# Mutating a nanobody against an HTH hxlR-type protein

The target is an HTH hxlR-type domain-containing protein from Bacilli.

Target sequence: MQMIQGKWKIMIMFKLNEPGQHRFGELERHIQDVSHKTLTNQLRQLEDDGLIARHDFQTAEPHVEYELTDNGKSIMPVLDAICDWGDTHVDPKLIDRSLCDE

Starting nanobody, numbered sequentially: QVQLQESGGGSVQAGGSLRLSCVASGSISSILTMDWYRQAPGKQRELVAGITSKGYTRYGDFVKGRFTISRDNAKNTVYLQMDSLKPEDTAVYYCAADVQDPDGDWGYYWGHGTQVTVSS

Co-folded model of the target and the binder:
């Protein structure tokens, strides 16, 4: 079962779907209990899968942001539908609420 | 340590072509994304193209189909074929990559850059 491998990725994608600028520190603070190393690995995997993009602004201070790609944005309605289906058809005690926390 | 070395830069006339190469070497277990950025004097560095280890590509809007990124995973090398070059493409082009070392740690590394100059 790959649910655990997808847990952090789903949370990251929901956070990046919100308006605004998304830096590493913001993501780390938002996603409870994720380690720095785990978040780094998940972001890199999402980028490698073509779902998010990393942008290095090269300002006077280090400034890297993350955003959903067009592919990443296109999957969000599917993730929303899965969460809506789960809320309707699955015992709430059996659903990992953090995966659908928007 | 990890080193990225660009090559293939130079001067060409408008409408010409250049092919850039970048080789990653050093303590490398794997490489995920490889990217090309460019920076002209007085401007911010901007993404030209990127390619993931799985072959997904992305391009800056200014490319408009004129450039093609590719990679050879066996050689840890990324290429940028630049066709229909314009004077506004004049910049230093930088290679960058997400690299995993043998200890499992990730780093995002930058090359030193190669100058591309396009004359009218």
């Amino acid at each position: 079962m790959q649910m655990i491998q997808g847990k952090w990725k789903i949370m990251i994608m929901f956070k990046l779907n919100e308006p605004g600028q998304h830096r590493f520190g913001e993501l780390e603070r938002h996603i409870q209990d994720v380690s720095h190393k785990t978040l780094t690995n998940q972001l890199r995997q999402l980028e490698d899968d073509g779902l998010i993009a990393r942008h290095d602004f090269q300002t006077a201070e280090p400034h890297v942001e993350y955003e959903l790609t067009d592919n990443g944005k296109s999957i969000m309605p599917v993730l929303d539908a899965i969460c809506d289906w789960g809320d309707t058809h699955v015992d709430p005690k059996l659903i990992d609420r953090s995966l659908c926390d928007e | 340590q990890v080193q990225l070395q660009e090559s293939g830069g130079g001067s060409v006339q408008a409408g010409g072509s250049l092919r850039l190469s970048c080789v990653a070497s050093g303590s490398i277990s794997s490489i995920l994304t490889m990217d090309w950025y460019r920076q002209a004097p007085g401007k911010q560095r901007e993404l030209v193209a990127g390619i993931t280890s799985k072959g997904y590509t992305r391009y800056g809007d200014f490319v408009k189909g004129r450039f093609t990124i590719s990679r050879d995973n066996a050689k840890n090398t990324v290429y940028l074929q630049m066709d229909s070059l314009k004077p506004e493409d004049t910049a230093v082009y930088y290679c960058a990559a997400d690299v995993q070392d043998p200890d499992g740690d990730w780093g995002y590394y930058w090359g030193h850059g190669t100058q591309v100059t396009v004359s009218s």

All structures and effects on binding described here come from a structure prediction model, not from laboratory measurement.

## L32V

Q: The nanobody's L32, in CDR1, rests against the target's R44 and D48. What happens when it shrinks to valine?

A: Predicted affinity rises, and L32V becomes the baseline. V32 touches target E47 and D48. Elsewhere, binder W106 reaches target T40 and binder D35 no longer sits close to the like-charged E47, although binder R58 loses its salt bridge to E47. The smaller side chain may let the interface settle differently.

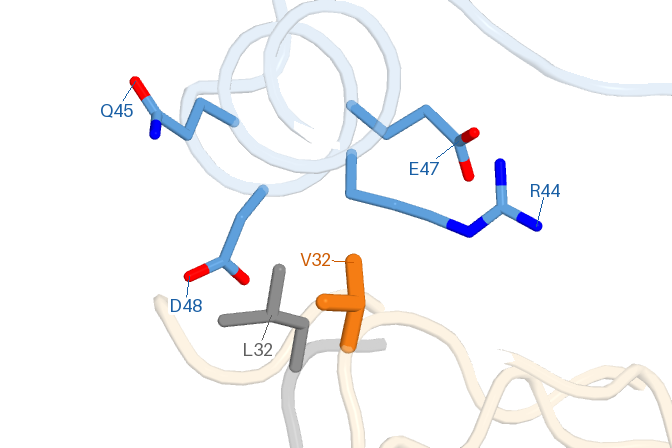
L32V near target R44, Q45, E47 and D48, with the old side chain gray, the new one orange and target residues blue. Here and below, any dashes link polar atoms that lie close in one sampled model; the text goes by what most predictions agree on, which may be fewer bonds.

## T52S and D98W

Q: Binder T52, in CDR2, touches target D48 and hydrogen-bonds to its backbone. Binder D98, in CDR3, forms a salt bridge with target R44 but lies near the negative E47. How do serine and tryptophan fare?

A: The pair is expected to help and is carried forward. S52 keeps the threonine's contacts, while W98 lies against target T40, R44 and R54 and hydrogen-bonds to E47. Covering two arginines with a broad ring and shedding a repulsion plausibly outweighs the lost salt bridge, though neither mutation is tested alone.

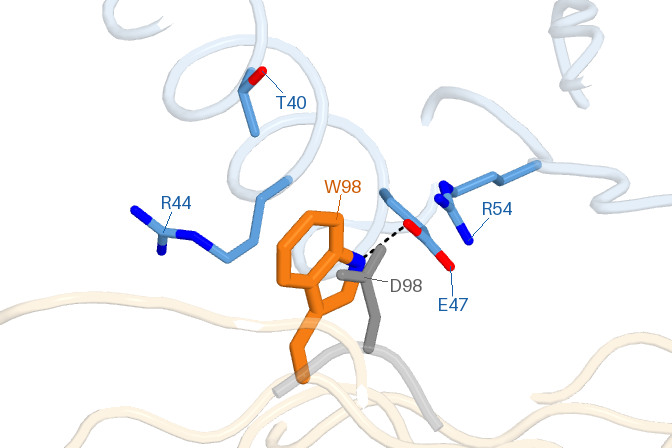
D98W with target T40, R44, E47 and R54.

## T33P and S53R

Q: Binder T33 and S53 both hydrogen-bond to target D48 through side chain and backbone, and T33 also touches E47. What do proline and arginine do here?

A: Predicted affinity falls sharply, and the model cannot place the nanobody with confidence. Proline has neither a hydroxyl nor a backbone NH to donate, and arginine may be too long for serine's place. Either could be responsible.

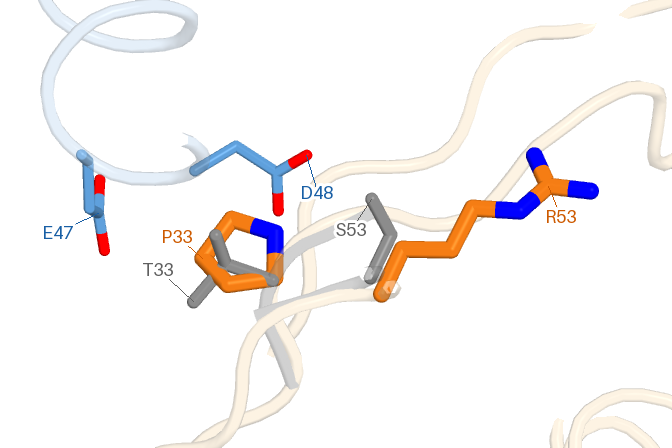
T33P and S53R overlaid on the baseline's pose, by target E47 and D48.

## W98D and Y108D

Q: Binder W98 spans target T40, R44, E47 and R54, and binder Y108 also leans on R54. What if both become aspartate?

A: This is expected to hurt badly, and no reliable complex emerges. Earlier designs docked with D98, so losing Y108, or both rings together, probably matters. Opposite charge alone seems a poor substitute for aromatic contact with these arginines.

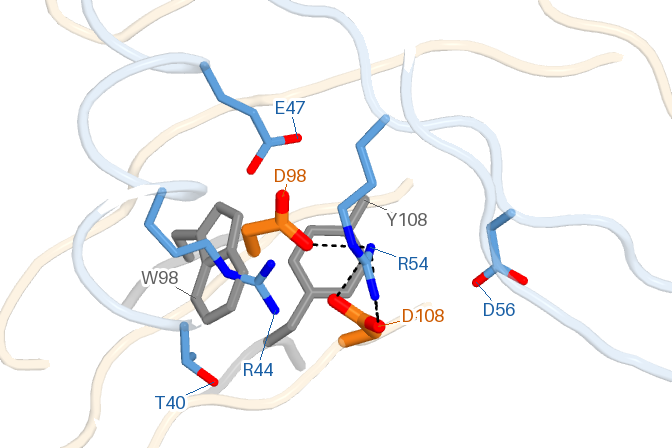
W98D and Y108D with target T40, R44, E47, R54 and D56.

## V32G and R58F

Q: Binder V32 now touches target R44 and D48. In this baseline, binder R58 has a salt bridge with target E47, contacts A53 and R54, and hydrogen-bonds to the R54 backbone. What follows from glycine at 32 and phenylalanine at 58?

A: Predicted affinity rises greatly, making this variant the baseline. G32 only grazes D48, while F58 settles against target A53, H55, E67 and T69. The ring probably suits this strand surface better than a flexible, charged chain, but glycine may share the credit.

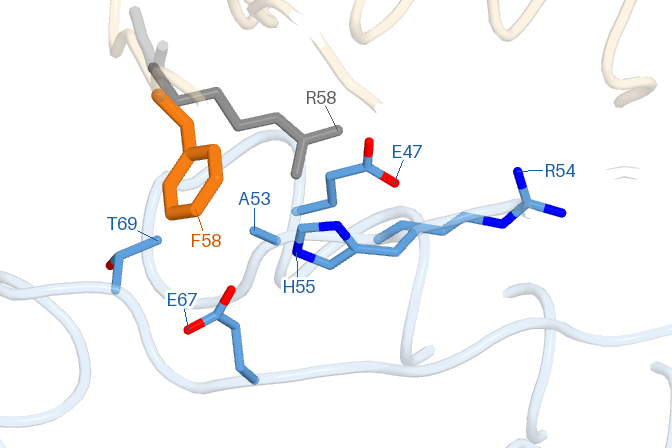
R58F among target E47, A53, R54, H55, E67 and T69.

## D35Q and Y56F

Q: Binder D35 sits near the like-charged target E47, and binder Y56 lies on target D49 and G50. Does it matter if one loses its charge and the other its hydroxyl?

A: Predicted affinity holds about level, so the baseline stays. Q35 hydrogen-bonds to E47, and F56 keeps the tyrosine's contacts. The contacts do not explain why replacing a repulsion with a hydrogen bond brings no net gain.

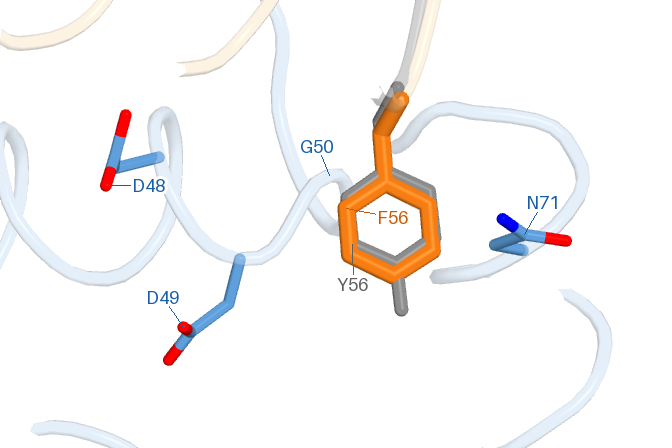
Y56F beside target D48, D49, G50 and N71.

## G32S

Q: Binder G32 makes only faint contact with target D48. What does a serine side chain change?

A: Little difference in binding is expected, and glycine is kept. S32 rests on D48, but binder T33 loses its hydrogen bonds to that residue and binder F58 slips off target E67. Gains and losses may cancel, or these contacts may count for little.

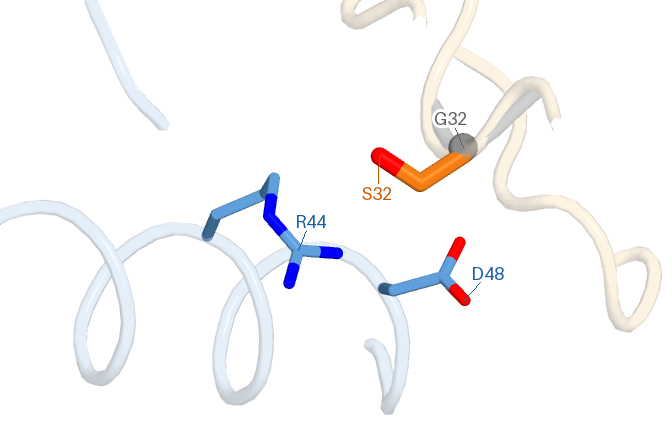
G32S next to target R44 and D48.

## S53N and W98K

Q: Binder S53 hydrogen-bonds to target D48, and W98 covers the patch around target R44 and R54. How do asparagine at 53 and lysine at 98 compare?

A: Predicted affinity falls steeply, leaving no trustworthy pose. Lysine would put a positive charge between arginines, and asparagine may not reproduce serine's bonding geometry. Their effects cannot be separated.

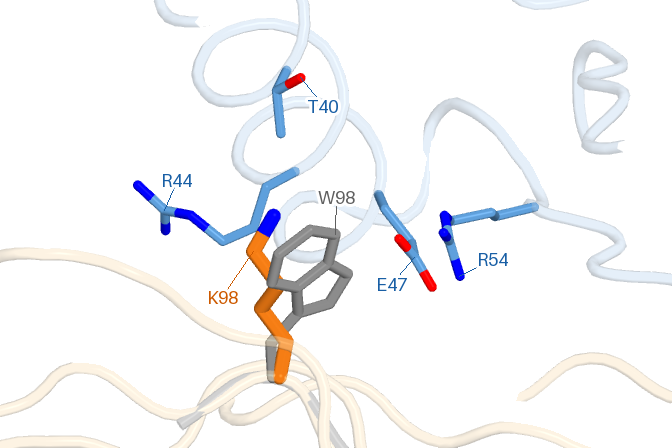
W98K overlaid on the baseline's pose, with target T40, R44, E47 and R54.

## S53D and K54R

Q: Next to S53 and its bonds to target D48, binder K54 forms a salt bridge with target D49. What happens with aspartate at 53 and arginine at 54?

A: The mutations are expected to hurt severely, and the docking becomes uncertain. Arginine preserves the positive charge, so the likelier cause is aspartate, which would face the acidic D48. That remains an inference from a paired change.

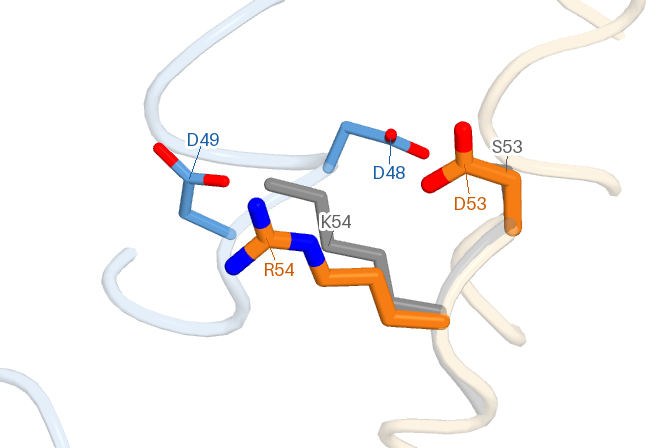
S53D and K54R overlaid on the baseline's pose, by target D48 and D49.

## D35Y and Y56R

Q: Binder D35 is still near target E47, and Y56 still lies on target D49 and G50. What about tyrosine at 35 and arginine at 56?

A: Predicted affinity falls. Y35 hydrogen-bonds to E47 and touches target R54, but R56 contacts only G50. Binder W98 also loses R54, F58 loses H55, and T33 loses E47 while gaining a bond to the D48 backbone. The bulky Y35 may displace its neighbors, or position 56 may need its ring.

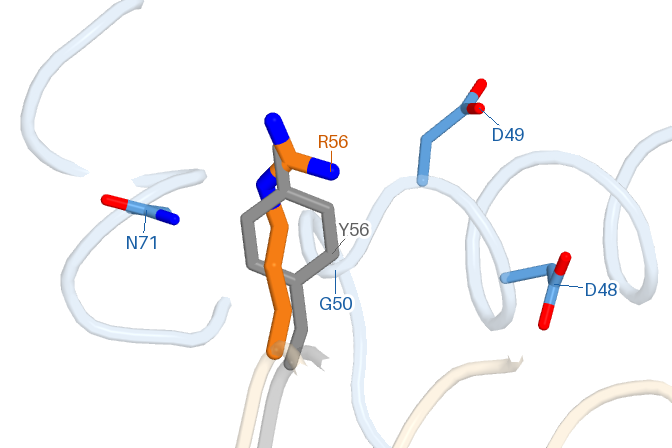
Y56R beside target D48, D49, G50 and N71.

## W106L

Q: Binder W106, in CDR3, lies against target R44. How does leucine perform in its place?

A: On its own, this mutation is expected to hurt. L106 still touches R44, so the difference is probably in the kind of contact: leucine is smaller and cannot offer arginine a cation–π interaction.

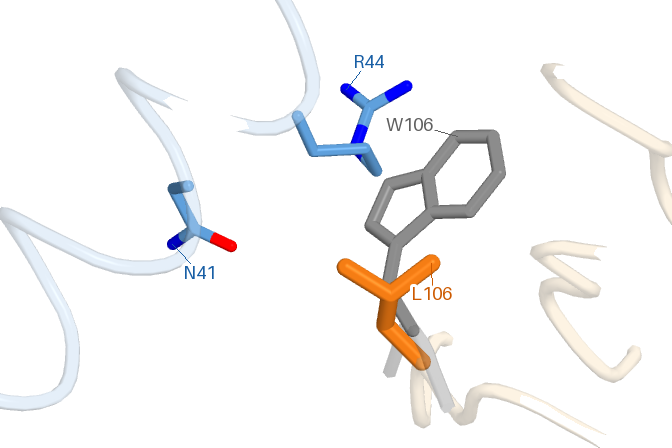
W106L near target N41 and R44.

## S52L

Q: Binder S52 touches target D48 and hydrogen-bonds to its backbone. What is the effect of leucine?

A: A large fall in affinity is predicted, with no dependable placement of the nanobody. Serine and threonine both fit here, which suggests a tight space suited to a small hydroxyl-bearing residue.

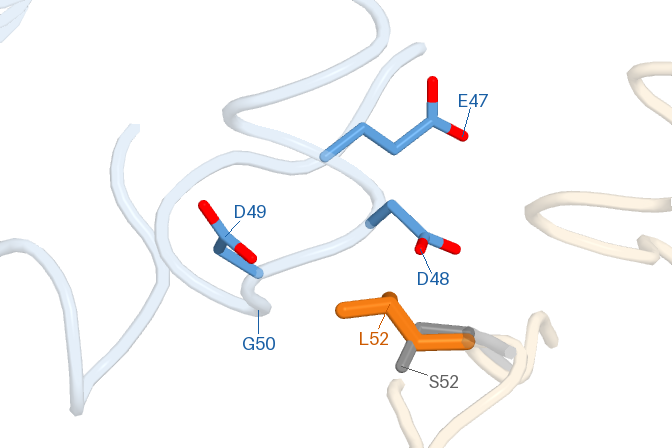
S52L overlaid on the baseline's pose, with target E47, D48, D49 and G50.

## Y56F

Q: Binder Y56 rests on target D49 and G50. What does phenylalanine do without an accompanying mutation?

A: Predicted affinity is essentially unchanged, and tyrosine stays. F56 makes the same contacts, so the hydroxyl appears dispensable. This also suggests that D35Q was close to neutral in the earlier pair.

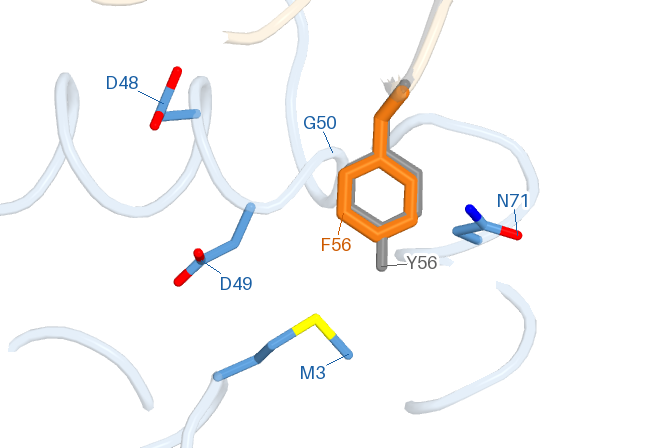
Y56F with target M3, D48, D49, G50 and N71.

## T33W and W106N

Q: Binder T33 touches target E47 and bonds to D48, while W106 contacts target R44. What if 33 becomes tryptophan and 106 asparagine?

A: Together they are expected to hurt greatly, and the model finds no convincing pose. Tryptophan may crowd the space by E47 and D48, while asparagine removes a ring whose replacement by leucine was already unfavorable. Both may contribute.

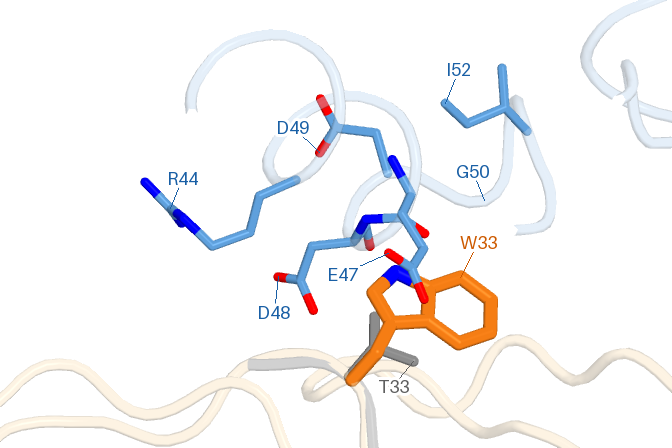
T33W overlaid on the baseline's pose, with target R44, E47, D48, D49, G50 and I52.

## S53G and W98R

Q: Binder S53 uses its hydroxyl to bond to target D48, and W98 contacts target T40, R44, E47 and R54. How do glycine and arginine fare in these places?

A: Predicted affinity falls far below the baseline, and the binding arrangement is unresolved. Glycine removes the hydroxyl, and arginine would probably be repelled by R44 and R54 despite the nearby E47. Neither effect is isolated.

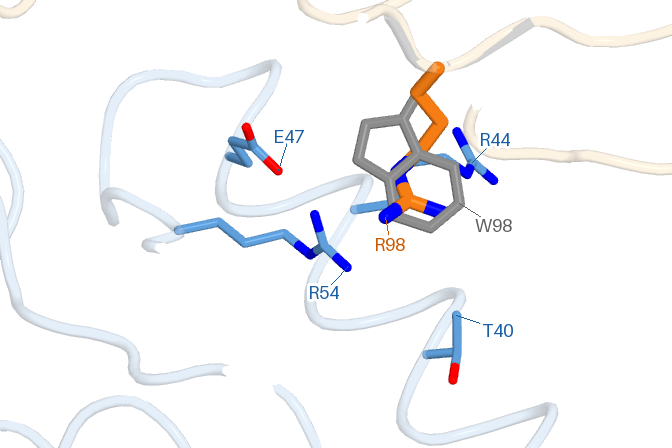
W98R overlaid on the baseline's pose, with target T40, R44, E47 and R54.

## S52R

Q: Binder S52 is hydrogen-bonded to the backbone of target D48, within a run of acidic residues. What does a positively charged arginine do there?

A: It is expected to hurt heavily, with no credible complex modelled. As with leucine, excess size is the likely reason, and a complementary charge does not appear to compensate.

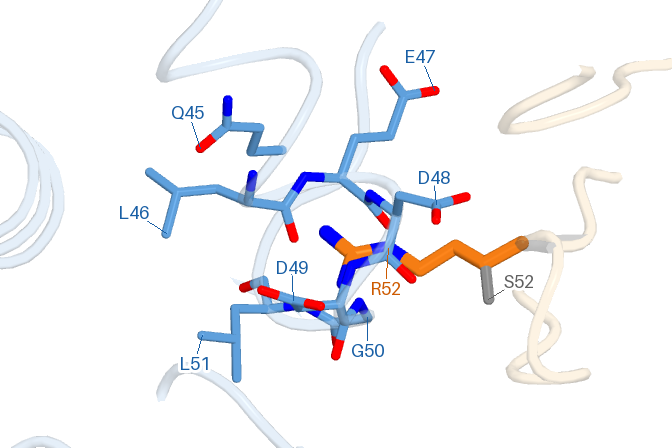
S52R overlaid on the baseline's pose, with target residues Q45 through L51.

## What this target wants from a binder

The best design is the variant that introduced V32G and R58F. Relative to the start it carries L32G, T52S, R58F and D98W, with far higher predicted affinity and a confidently modelled interface.

Final nanobody: QVQLQESGGGSVQAGGSLRLSCVASGSISSIGTMDWYRQAPGKQRELVAGISSKGYTFYGDFVKGRFTISRDNAKNTVYLQMDSLKPEDTAVYYCAAWVQDPDGDWGYYWGHGTQVTVSS

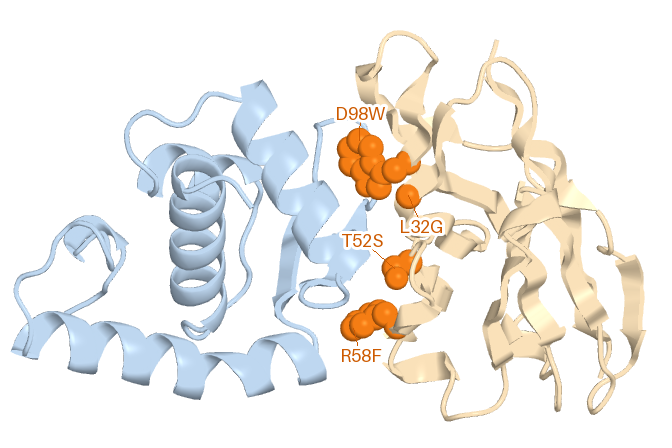
The final complex, with the target pale blue, the binder pale orange and side chains that differ from the start as orange spheres.

Around target D48, the predictions favor small binder residues: glycine or serine at 32, and hydroxyl-bearing side chains at 33, 52 and 53, with K54 pairing with target D49. The evidence is clearest at 52, since 33 and 53 change only in pairs.

On either side, they favor aromatic rings. Binder W98, W106 and Y108 cover the target's R44 and R54, F58 lies on A53, H55, E67 and T69, and tyrosine or phenylalanine at 56 rests on D49 and G50. Framework residues Y37, Q44, R45, L47 and W110 extend the interface along target R54 to T59, though none is varied.

The predictions argue against bulky residues at 52 and against trading W106 for leucine. Less directly, they disfavor replacing T33 or S53, or exchanging interface rings for charged side chains, even where an opposite charge on the target lies nearby.